Target, a bacterial ABM domain-containing protein: MFGRVGIIKHTGDTDEILKILRSKEDLFQSADGLISVTYIKISDSEFLGLSQWETKQDMENAASLVQEIMSNFMDKIAEPPMFKEGEIGYQFKK

Starting antibody Fv: VH: QVQLVQSGAEVKKPGSSVKVSCKASGGSIRLYAISWVRQAPGQGLEWMGGILPFFQITNYAQKFQGRVTITADESSAYMELSSLRSEDTAVYYCATDPLKSSTGAFAYWGQGTLVTVSS VL: DIQMTQSPSTLSASVGDRVTITCRASQNKARYRAWYQQKPGKAPNLLIYKTSTLHTGVPSRFSGSGSGTEFTLTISSLQPDDLATYYCQQDNGIITFGQGTKVEVK

A model of the two together, with the target as the first chain:
């Protein structure tokens, strides 16, 4: 399993952006190898995205999904997102 | 509307590498999705991979994984193909789409760069 | 990967004819579908994106439709300027093109 985390700083409203992201469930369902996506509101102007994938290749194959999702609020992005990626070392679900 | 200018034609020997550039006229490519698509003589279009420079995300077609490297700077994108073979003789296009108001396709194309691989 | 099969491979028609090119995907997984026109010696030009939306500057005689594994490009009244090869494309994270349809004008 492989993961990508990103912190998005913006000039809009995080609650409105999260509303847009919730409306994109069909896009997430179409992504082969996507296990989960999680968004965390950090502040009114900042949120974190975490995606989990079966393989690194599946995540890389979803670059156009990132393009489509981000196109909905690109004009509000304050700076390039800080993305990090790596193998998922541990996950616990209760 | 963006205009894309690619580097000139190249003749290469088998086993070598080629690096093709694609420059956006008068501006930054950071707000574009950029792909490389090639076309062998008399053949169809073949996607090689792409980059989202603003996000620093790359994606490569499985066929080219390990041989292709796609990069970008502020004004230009680059495609490097290594371990060249005669089958790599083709016209190489940069093909782009704006991140804002995206078409989900390739809205703008460079003029193409002929790469000939021969002994 | 999704394979894209265009039909016909070659088509010859008269000015004014209605022309239909069909593209079939091997799986129903395409997120986006597009059509391109390529004239000899030139780069491809985007005609239709997101299945049915005309790209800016494309004549209204071009249209796209389809769903699932099958989608079509239609030229309602063929013109001499439409002599070209046409390619379909799908994007499901991996981009694949059809093999092309060469349209000749009688």
């Amino acid at each position: 399993m492989f993961g990508r985390v990103g912190i998005i700083k913006h000039t809009g409203d995080t609650d409105e952006i999260l509303k847009i992201l919730r409306s994109k469930e069909d896009l997430f369902q179409s992504a082969d190898g996507l296990i989960s996506v999680t968004y965390i509101k950090i502040s009114d102007s900042e949120f974190l995205g975490l995606s989990q994938w079966e393989t690194k290749q599946d995540m890389e194959n979803a670059a156009s999904l990132v393009q489509e999702i981000m196109s909905n609020f690109m004009d509000k992005i304050a700076e390039p997102p800080m993305f990090k990626e790596g193998e998922i070392g541990y996950q616990f679900k209760k | 509307q963006v205009q894309l200018v690619q580097s000139g034609a190249e003749v290469k020997k088998p086993g070598s590498s080629v690096k093709v550039s694609c420059k956006a006229s008068g501006g930054s490519i950071r707000l574009y999705a950029i792909s490389w698509v090639r076309q062998a003589p008399g053949q169809g279009l073949e996607w090689m991979g792409g980059i989202l420079p603003f996000f620093q995300i790359t994606n490569y077609a499985q066929k080219f994984q390990g041989r292709v490297t796609i990069t970008a700077d502020e004004s230009s994108a680059y495609m490097e193909l290594s371990s060249l073979r005669s089958e790599d003789t083709a016209v190489y296009y940069c093909a782009t789409d704006p991140l804002k108001s995206s078409t989900g396709a390739f809205a703008y194309w460079g003029q193409g760069t002929l790469v000939t691989v021969s002994s | 990967d999704i394979q894209m099969t265009q039909s016909p491979s070659t088509l010859s028609a008269s000015v004014g004819d209605r022309v239909t090119i069909t593209c079939r995907a091997s799986q129903n997984k395409a997120r986006y579908r597009a059509w391109y026109q390529q004239k000899p010696g030139k780069a491809p030009n985007l005609l239709i994106y997101k299945t049915s939306t005309l790209h800016t500057g494309v004549p209204s005689r071009f249209s796209g439709s389809g769903s699932g594994t099958e989608f079509t490009l239609t030229i309602s009244s063929l013109q001499p300027d439409d002599l070209a090869t046409y390619y379909c494309q799908q994007d499901n994270g991996i981009i694949t093109f059809g093999q092309g349809t060469k349209v000749e004008v009688k």

Antibody residues are marked HC (heavy chain) or LC (light chain) and numbered sequentially along each chain; residues without a chain label belong to the target. All structures and binding outcomes here are computed predictions, not experimental measurements.

The site centres on a helical stretch of the target, from Glu60 to Met74. CDR-H2 covers a largely hydrophobic patch that includes Ala63, Val66, Met70 and Met74, together with nearby Ile77, Pro80, Pro81 and Phe83. CDR-H3 meets Gln67, while the light chain faces a more polar surface of Ser30, Asp32, Asn61, Ser64 and Glu68. Each trial starts from the parent sequence, the best design up to that point.

## Trial 1: HC 30 and 55

Mutating HC Arg30 to Pro and HC Phe55 to Pro reduces predicted binding. HC Phe55 lies against Val66, Met70, Met74, Pro81 and Phe83. Proline keeps only Val66 and Phe83, although its backbone gains a hydrogen bond to Arg4. HC 30 only grazes the target in either form, so lost hydrophobic coverage is the likelier cause.

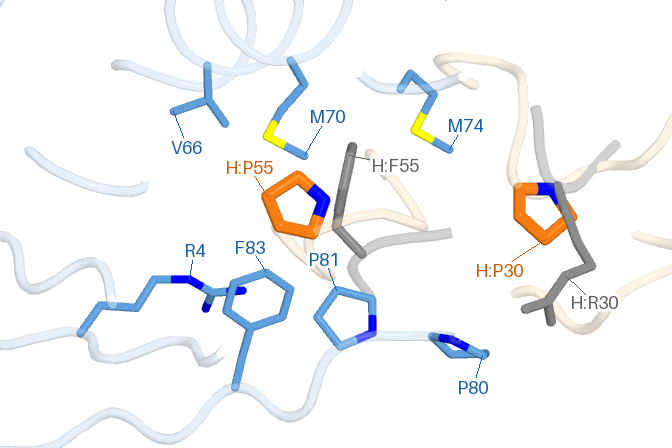
HC Phe55 to Pro and HC Arg30 to Pro, with old side chains in gray, new ones in orange, and target residues including Arg4, Val66, Met74 and Phe83 in blue. Here and below, any dashes link polar atoms that lie close in one sampled model; the discussion ignores those that don't recur across predictions.

## Trial 2: HC 100 and LC 92

With HC Lys100 to Glu and LC Asn92 to Arg, predicted binding is improved. LC Asn92 has no stable contact, whereas the longer, positive arginine forms a salt bridge with Asp32 and a hydrogen bond to the Ser30 backbone. The HC mutation trades a marginal contact with Asp75 for one with Ser71, and nearby HC Ser102 shifts its hydrogen bond from Gln67 to the Glu68 backbone. The new charge pair plausibly helps, though neither mutation is tested alone. Both are carried forward.

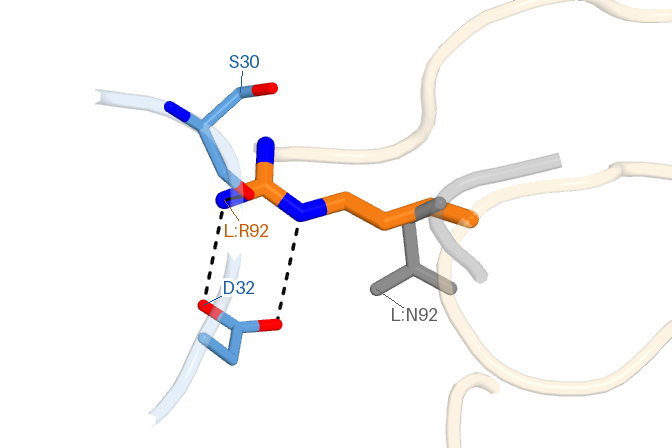
LC Asn92 to Arg, with target Ser30 and Asp32.

## Trial 3: HC 101

HC Ser101 to Pro is predicted to be damaging. Neither residue makes a lasting contact, but neighbouring HC Ser102 loses its hold on Glu68 and bonds to Gln67 again. Proline restricts the backbone and may bend CDR-H3 unfavorably.

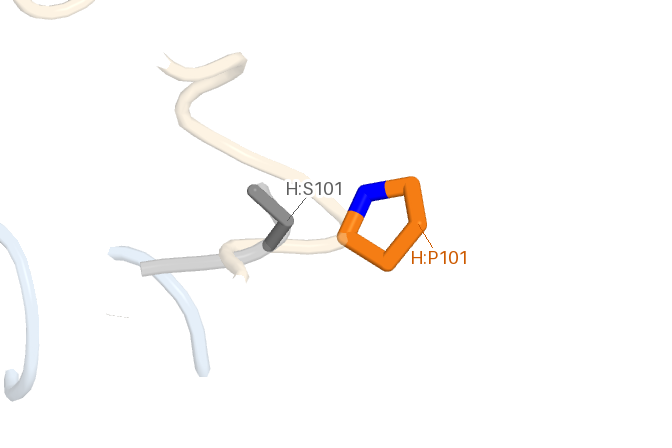
HC Ser101 to Pro, with no target residue close enough to draw.

## Trial 4: LC 95

Shortening LC Ile95 to Val reduces predicted binding. A glancing contact with Ser64 disappears, and HC Ser102 again lets go of Glu68. This response in the other chain suggests that the isoleucine helps support the adjacent loops.

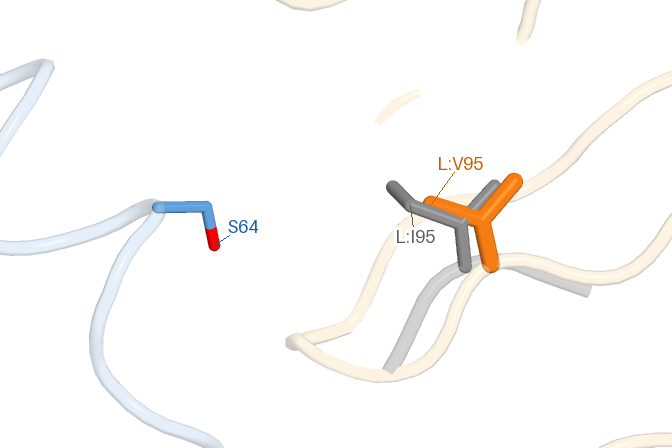
LC Ile95 to Val, with target Ser64.

## Trial 5: HC 54 and 102

Together, HC Phe54 to Leu and HC Ser102 to Gly are predicted to be severely damaging. The phenylalanine spans Met74, Ile77, Pro80 and Pro81, while the smaller leucine misses Ile77. Glycine gives up the serine's packing against Gln67 and Glu68, along with its hydrogen bond. Either loss could contribute.

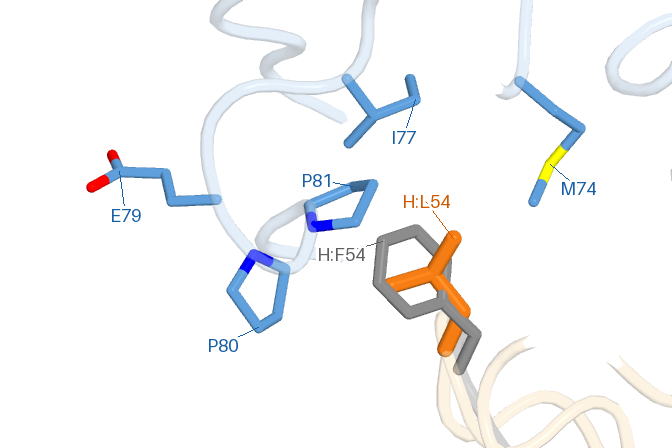
HC Phe54 to Leu, with target Met74, Ile77, Glu79, Pro80 and Pro81.

## Trial 6: HC 52

Predicted binding is greatly reduced by HC Leu52 to Phe. Both side chains rest on Ala63 and Gln67, so the contacts do not explain the drop. A rigid aromatic ring may simply fit poorly this close to the helix.

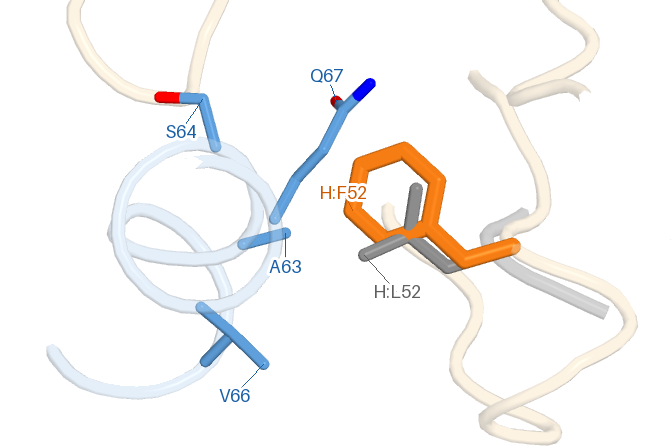
HC Leu52 to Phe, with target Ala63, Ser64, Val66 and Gln67.

## Trial 7: HC 33 and 102

Combining HC Ala33 to Gly with HC Ser102 to Lys reduces predicted binding. The long lysine finds a hydrogen bond to Asn72 but abandons the serine's contacts with Gln67 and Glu68. HC Asp97 also loses its bond to Gln67. HC 33 only brushes Gln67 either way, though glycine could loosen CDR-H1.

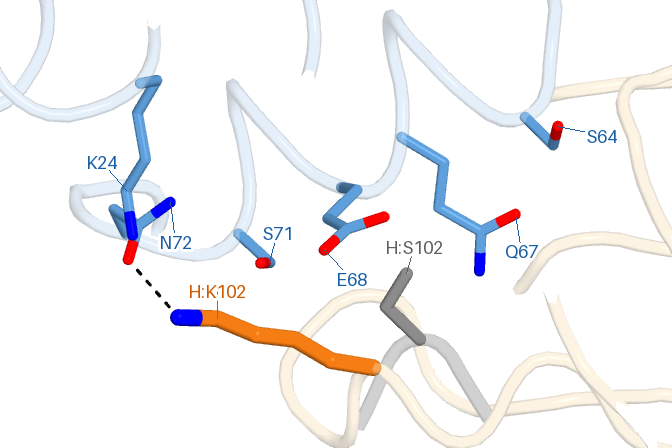
HC Ser102 to Lys, with target residues including Gln67, Glu68 and Asn72.

## Trial 8: HC 54 and 99

The pair HC Phe54 to Asn and HC Leu99 to Met is predicted to be damaging. Small, polar asparagine retains only Met74 of the ring's partners and seems ill suited to this nonpolar surface. Methionine keeps Gln67 and adds Met74, but HC Ser102 loses its contacts with Gln67 and Glu68, so both loops may bear some cost.

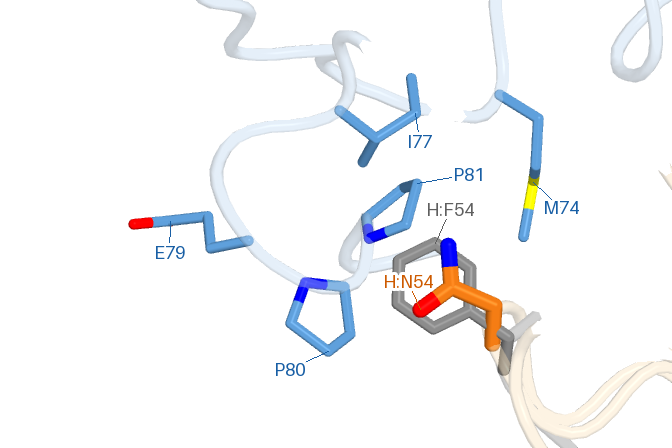
HC Phe54 to Asn, with target Met74, Ile77, Glu79, Pro80 and Pro81.

## Trial 9: LC 29 and 91

With LC Lys29 to His and LC Asp91 to Tyr, predicted binding is sharply reduced. Histidine, shorter and mostly uncharged, loses the lysine's salt bridge to Asp32. Tyrosine gains packing and a hydrogen bond at Ser64, while HC Ser102 loses its bond to Glu68. The missing charge, the added bulk or both may be responsible.

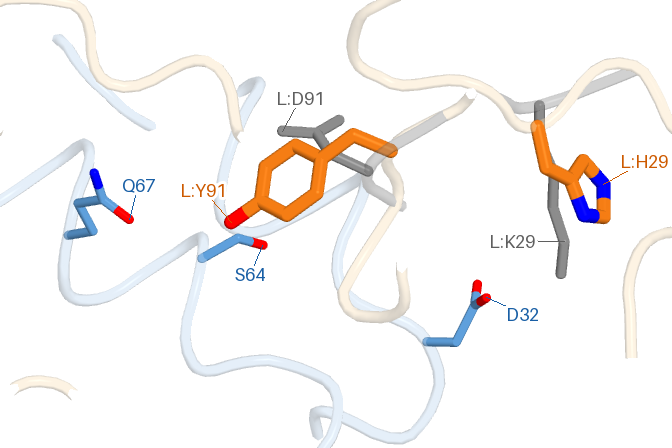
LC Asp91 to Tyr and LC Lys29 to His, with target Asp32, Ser64 and Gln67.

## Trial 10: HC 104

HC Gly104 to Pro is predicted to be advantageous. Where glycine makes no consistent contact, the proline ring sits against Ser64 and may also hold CDR-H3 in a useful shape. CDR-H2 adjusts too: HC Phe55 exchanges Pro81 for Val66 and bonds to Arg4 through its backbone. The mutation joins the parent sequence.

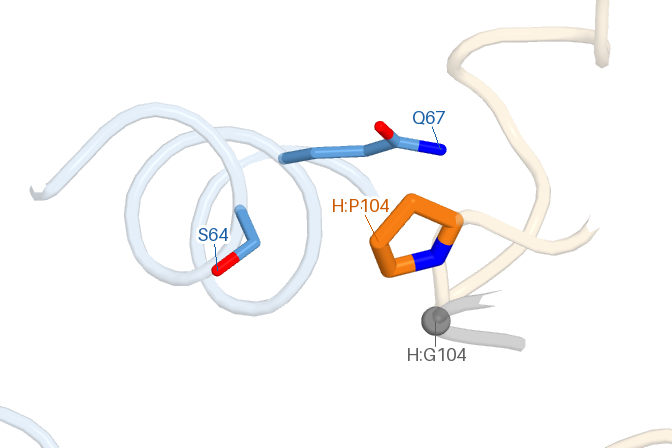
HC Gly104 to Pro, with target Ser64 and Gln67.

## Trial 11: HC 99 and LC 93

Introducing HC Leu99 to Val and LC Gly93 to Leu greatly reduces predicted binding. Valine still meets Gln67 and Met74, and LC Leu93 adds packing with Ala62 and a backbone hydrogen bond to Ser64. However, HC Leu52 loses Ala63, and HC Phe55 loses Arg4 and Val66. The local gains may come at the price of displacing CDR-H2.

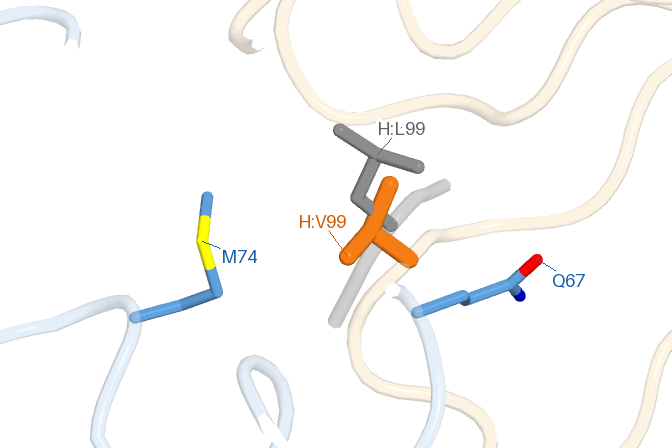
HC Leu99 to Val, with target Gln67 and Met74.

## Trial 12: HC 54 and LC 91

HC Phe54 to Met with LC Asp91 to Asn is predicted to be highly damaging. Methionine misses Ile77, as leucine and asparagine do at this position, and LC 91 loses the backbone hydrogen bond it makes to Ser64 in the parent sequence. The recurring loss of Ile77 suggests that the ring's reach matters, although each replacement comes with a second mutation.

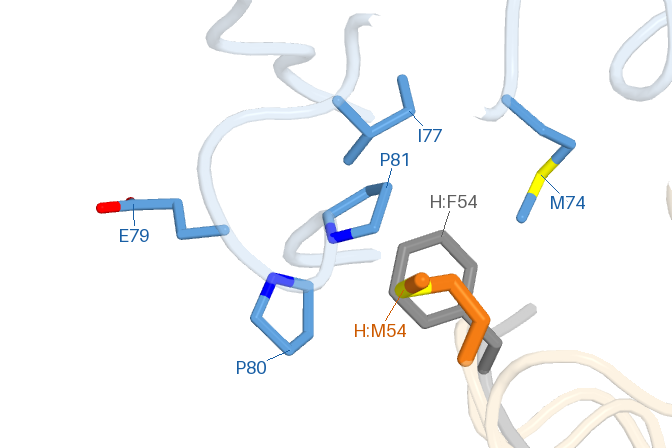
HC Phe54 to Met, with target Met74, Ile77, Glu79, Pro80 and Pro81.

## Trial 13: HC 103

Predicted binding is reduced by HC Thr103 to Ser. Removing the methyl group ends a faint contact with Gln67, and HC Ile57 parts from Glu60. The branched threonine may steady its loop, but these small changes offer no firm explanation.

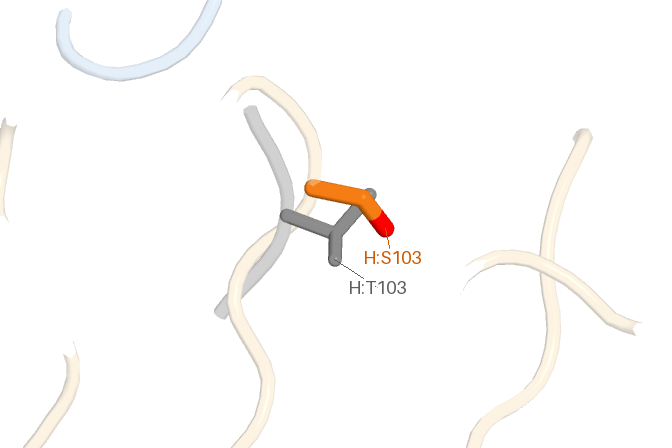
HC Thr103 to Ser, with no target residue near enough to show.

## Trial 14: HC 28 and 106

Mutating HC Ser28 to Ile and HC Phe106 to Leu improves predicted binding. Neither position engages the target stably before or after, so the effect is presumably indirect and cannot be assigned to one mutation. LC Arg31 regains a hydrogen bond to Ser30, and LC Tyr32 bonds to Glu68 and lies against Ser64, while some contacts elsewhere lapse, including HC Ser101's backbone bond to Gln67. Both mutations are kept.

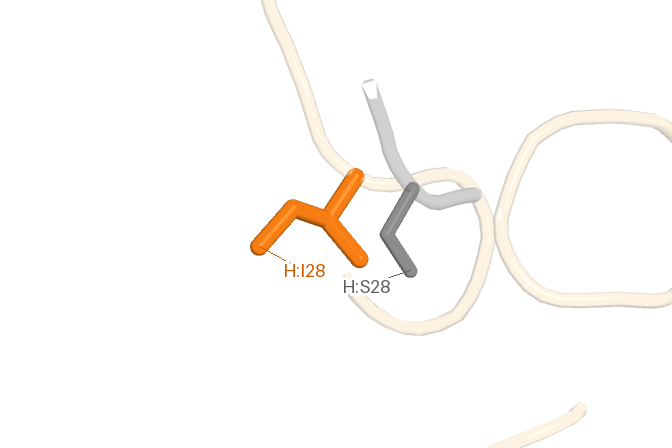
HC Ser28 to Ile, with no target residue close enough to draw.

## Trial 15: HC 101

In the updated parent sequence, HC Ser101 to Pro strongly reduces predicted binding. The serine's light contacts with Gln67 and Ser71 vanish, HC Pro98 loses its backbone bond to Gln67, and HC Pro104 leaves Ser64. HC Glu100 also comes close to Asp75, another negative charge. As in trial 3, proline here appears to distort CDR-H3.

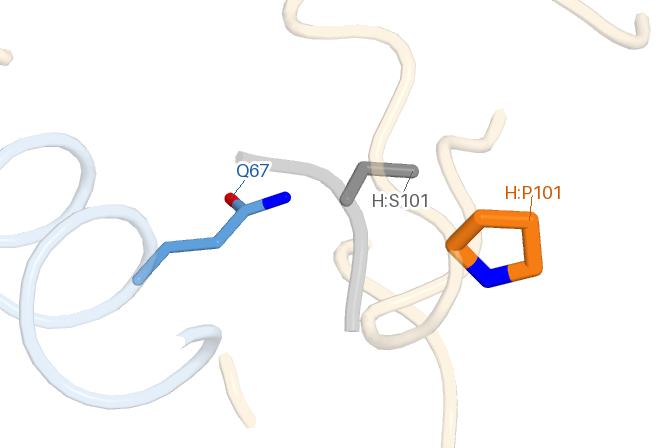
HC Ser101 to Pro, with target Gln67.

## The resulting design

The best design is the product of trial 14: VH: QVQLVQSGAEVKKPGSSVKVSCKASGGIIRLYAISWVRQAPGQGLEWMGGILPFFQITNYAQKFQGRVTITADESSAYMELSSLRSEDTAVYYCATDPLESSTPALAYWGQGTLVTVSS VL: DIQMTQSPSTLSASVGDRVTITCRASQNKARYRAWYQQKPGKAPNLLIYKTSTLHTGVPSRFSGSGSGTEFTLTISSLQPDDLATYYCQQDRGIITFGQGTKVEVK

It carries HC Ser28 to Ile, HC Lys100 to Glu, HC Gly104 to Pro, HC Phe106 to Leu and LC Asn92 to Arg. Predicted binding is greatly improved over the start, and the interface is modelled with confidence.

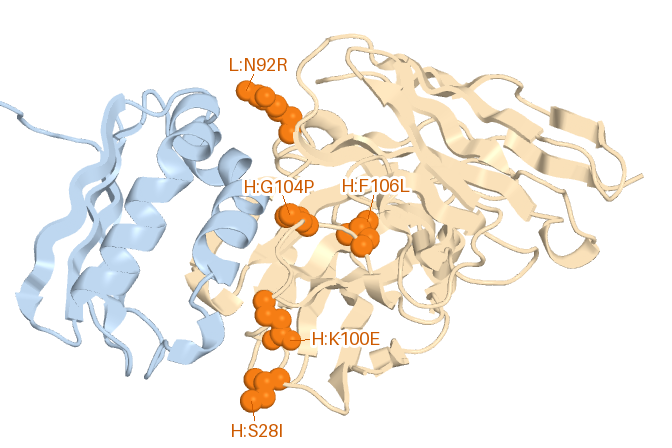
The final complex, with the target in pale blue, the antibody in pale orange, and side chains that differ from the start as orange spheres.

On the hydrophobic patch, the predictions favor aromatic rings at HC 54 and HC 55, flanked by aliphatic HC Leu52 and HC Ile57. Around Ser64 and Gln67, they favor a CDR-H3 with hydrogen bonds from HC Asp97 and the HC Pro98 backbone, and nonpolar packing from HC Leu99 and HC Pro104. On the polar surface, they favor positive charge near Asp32, supplied by LC Arg92, with LC Arg31, LC Tyr32 and LC Asp91 hydrogen bonding to Ser30, Glu68 and Ser64, respectively.

The clearest things to avoid, each predicted to be damaging on its own, are phenylalanine at HC 52, proline at HC 101, and trimming HC Thr103 or LC Ile95. Paired mutations argue less directly against replacing either CDR-H2 phenylalanine, HC Leu99, HC Ser102, LC Lys29 or LC Asp91, and against adding bulk at LC 93.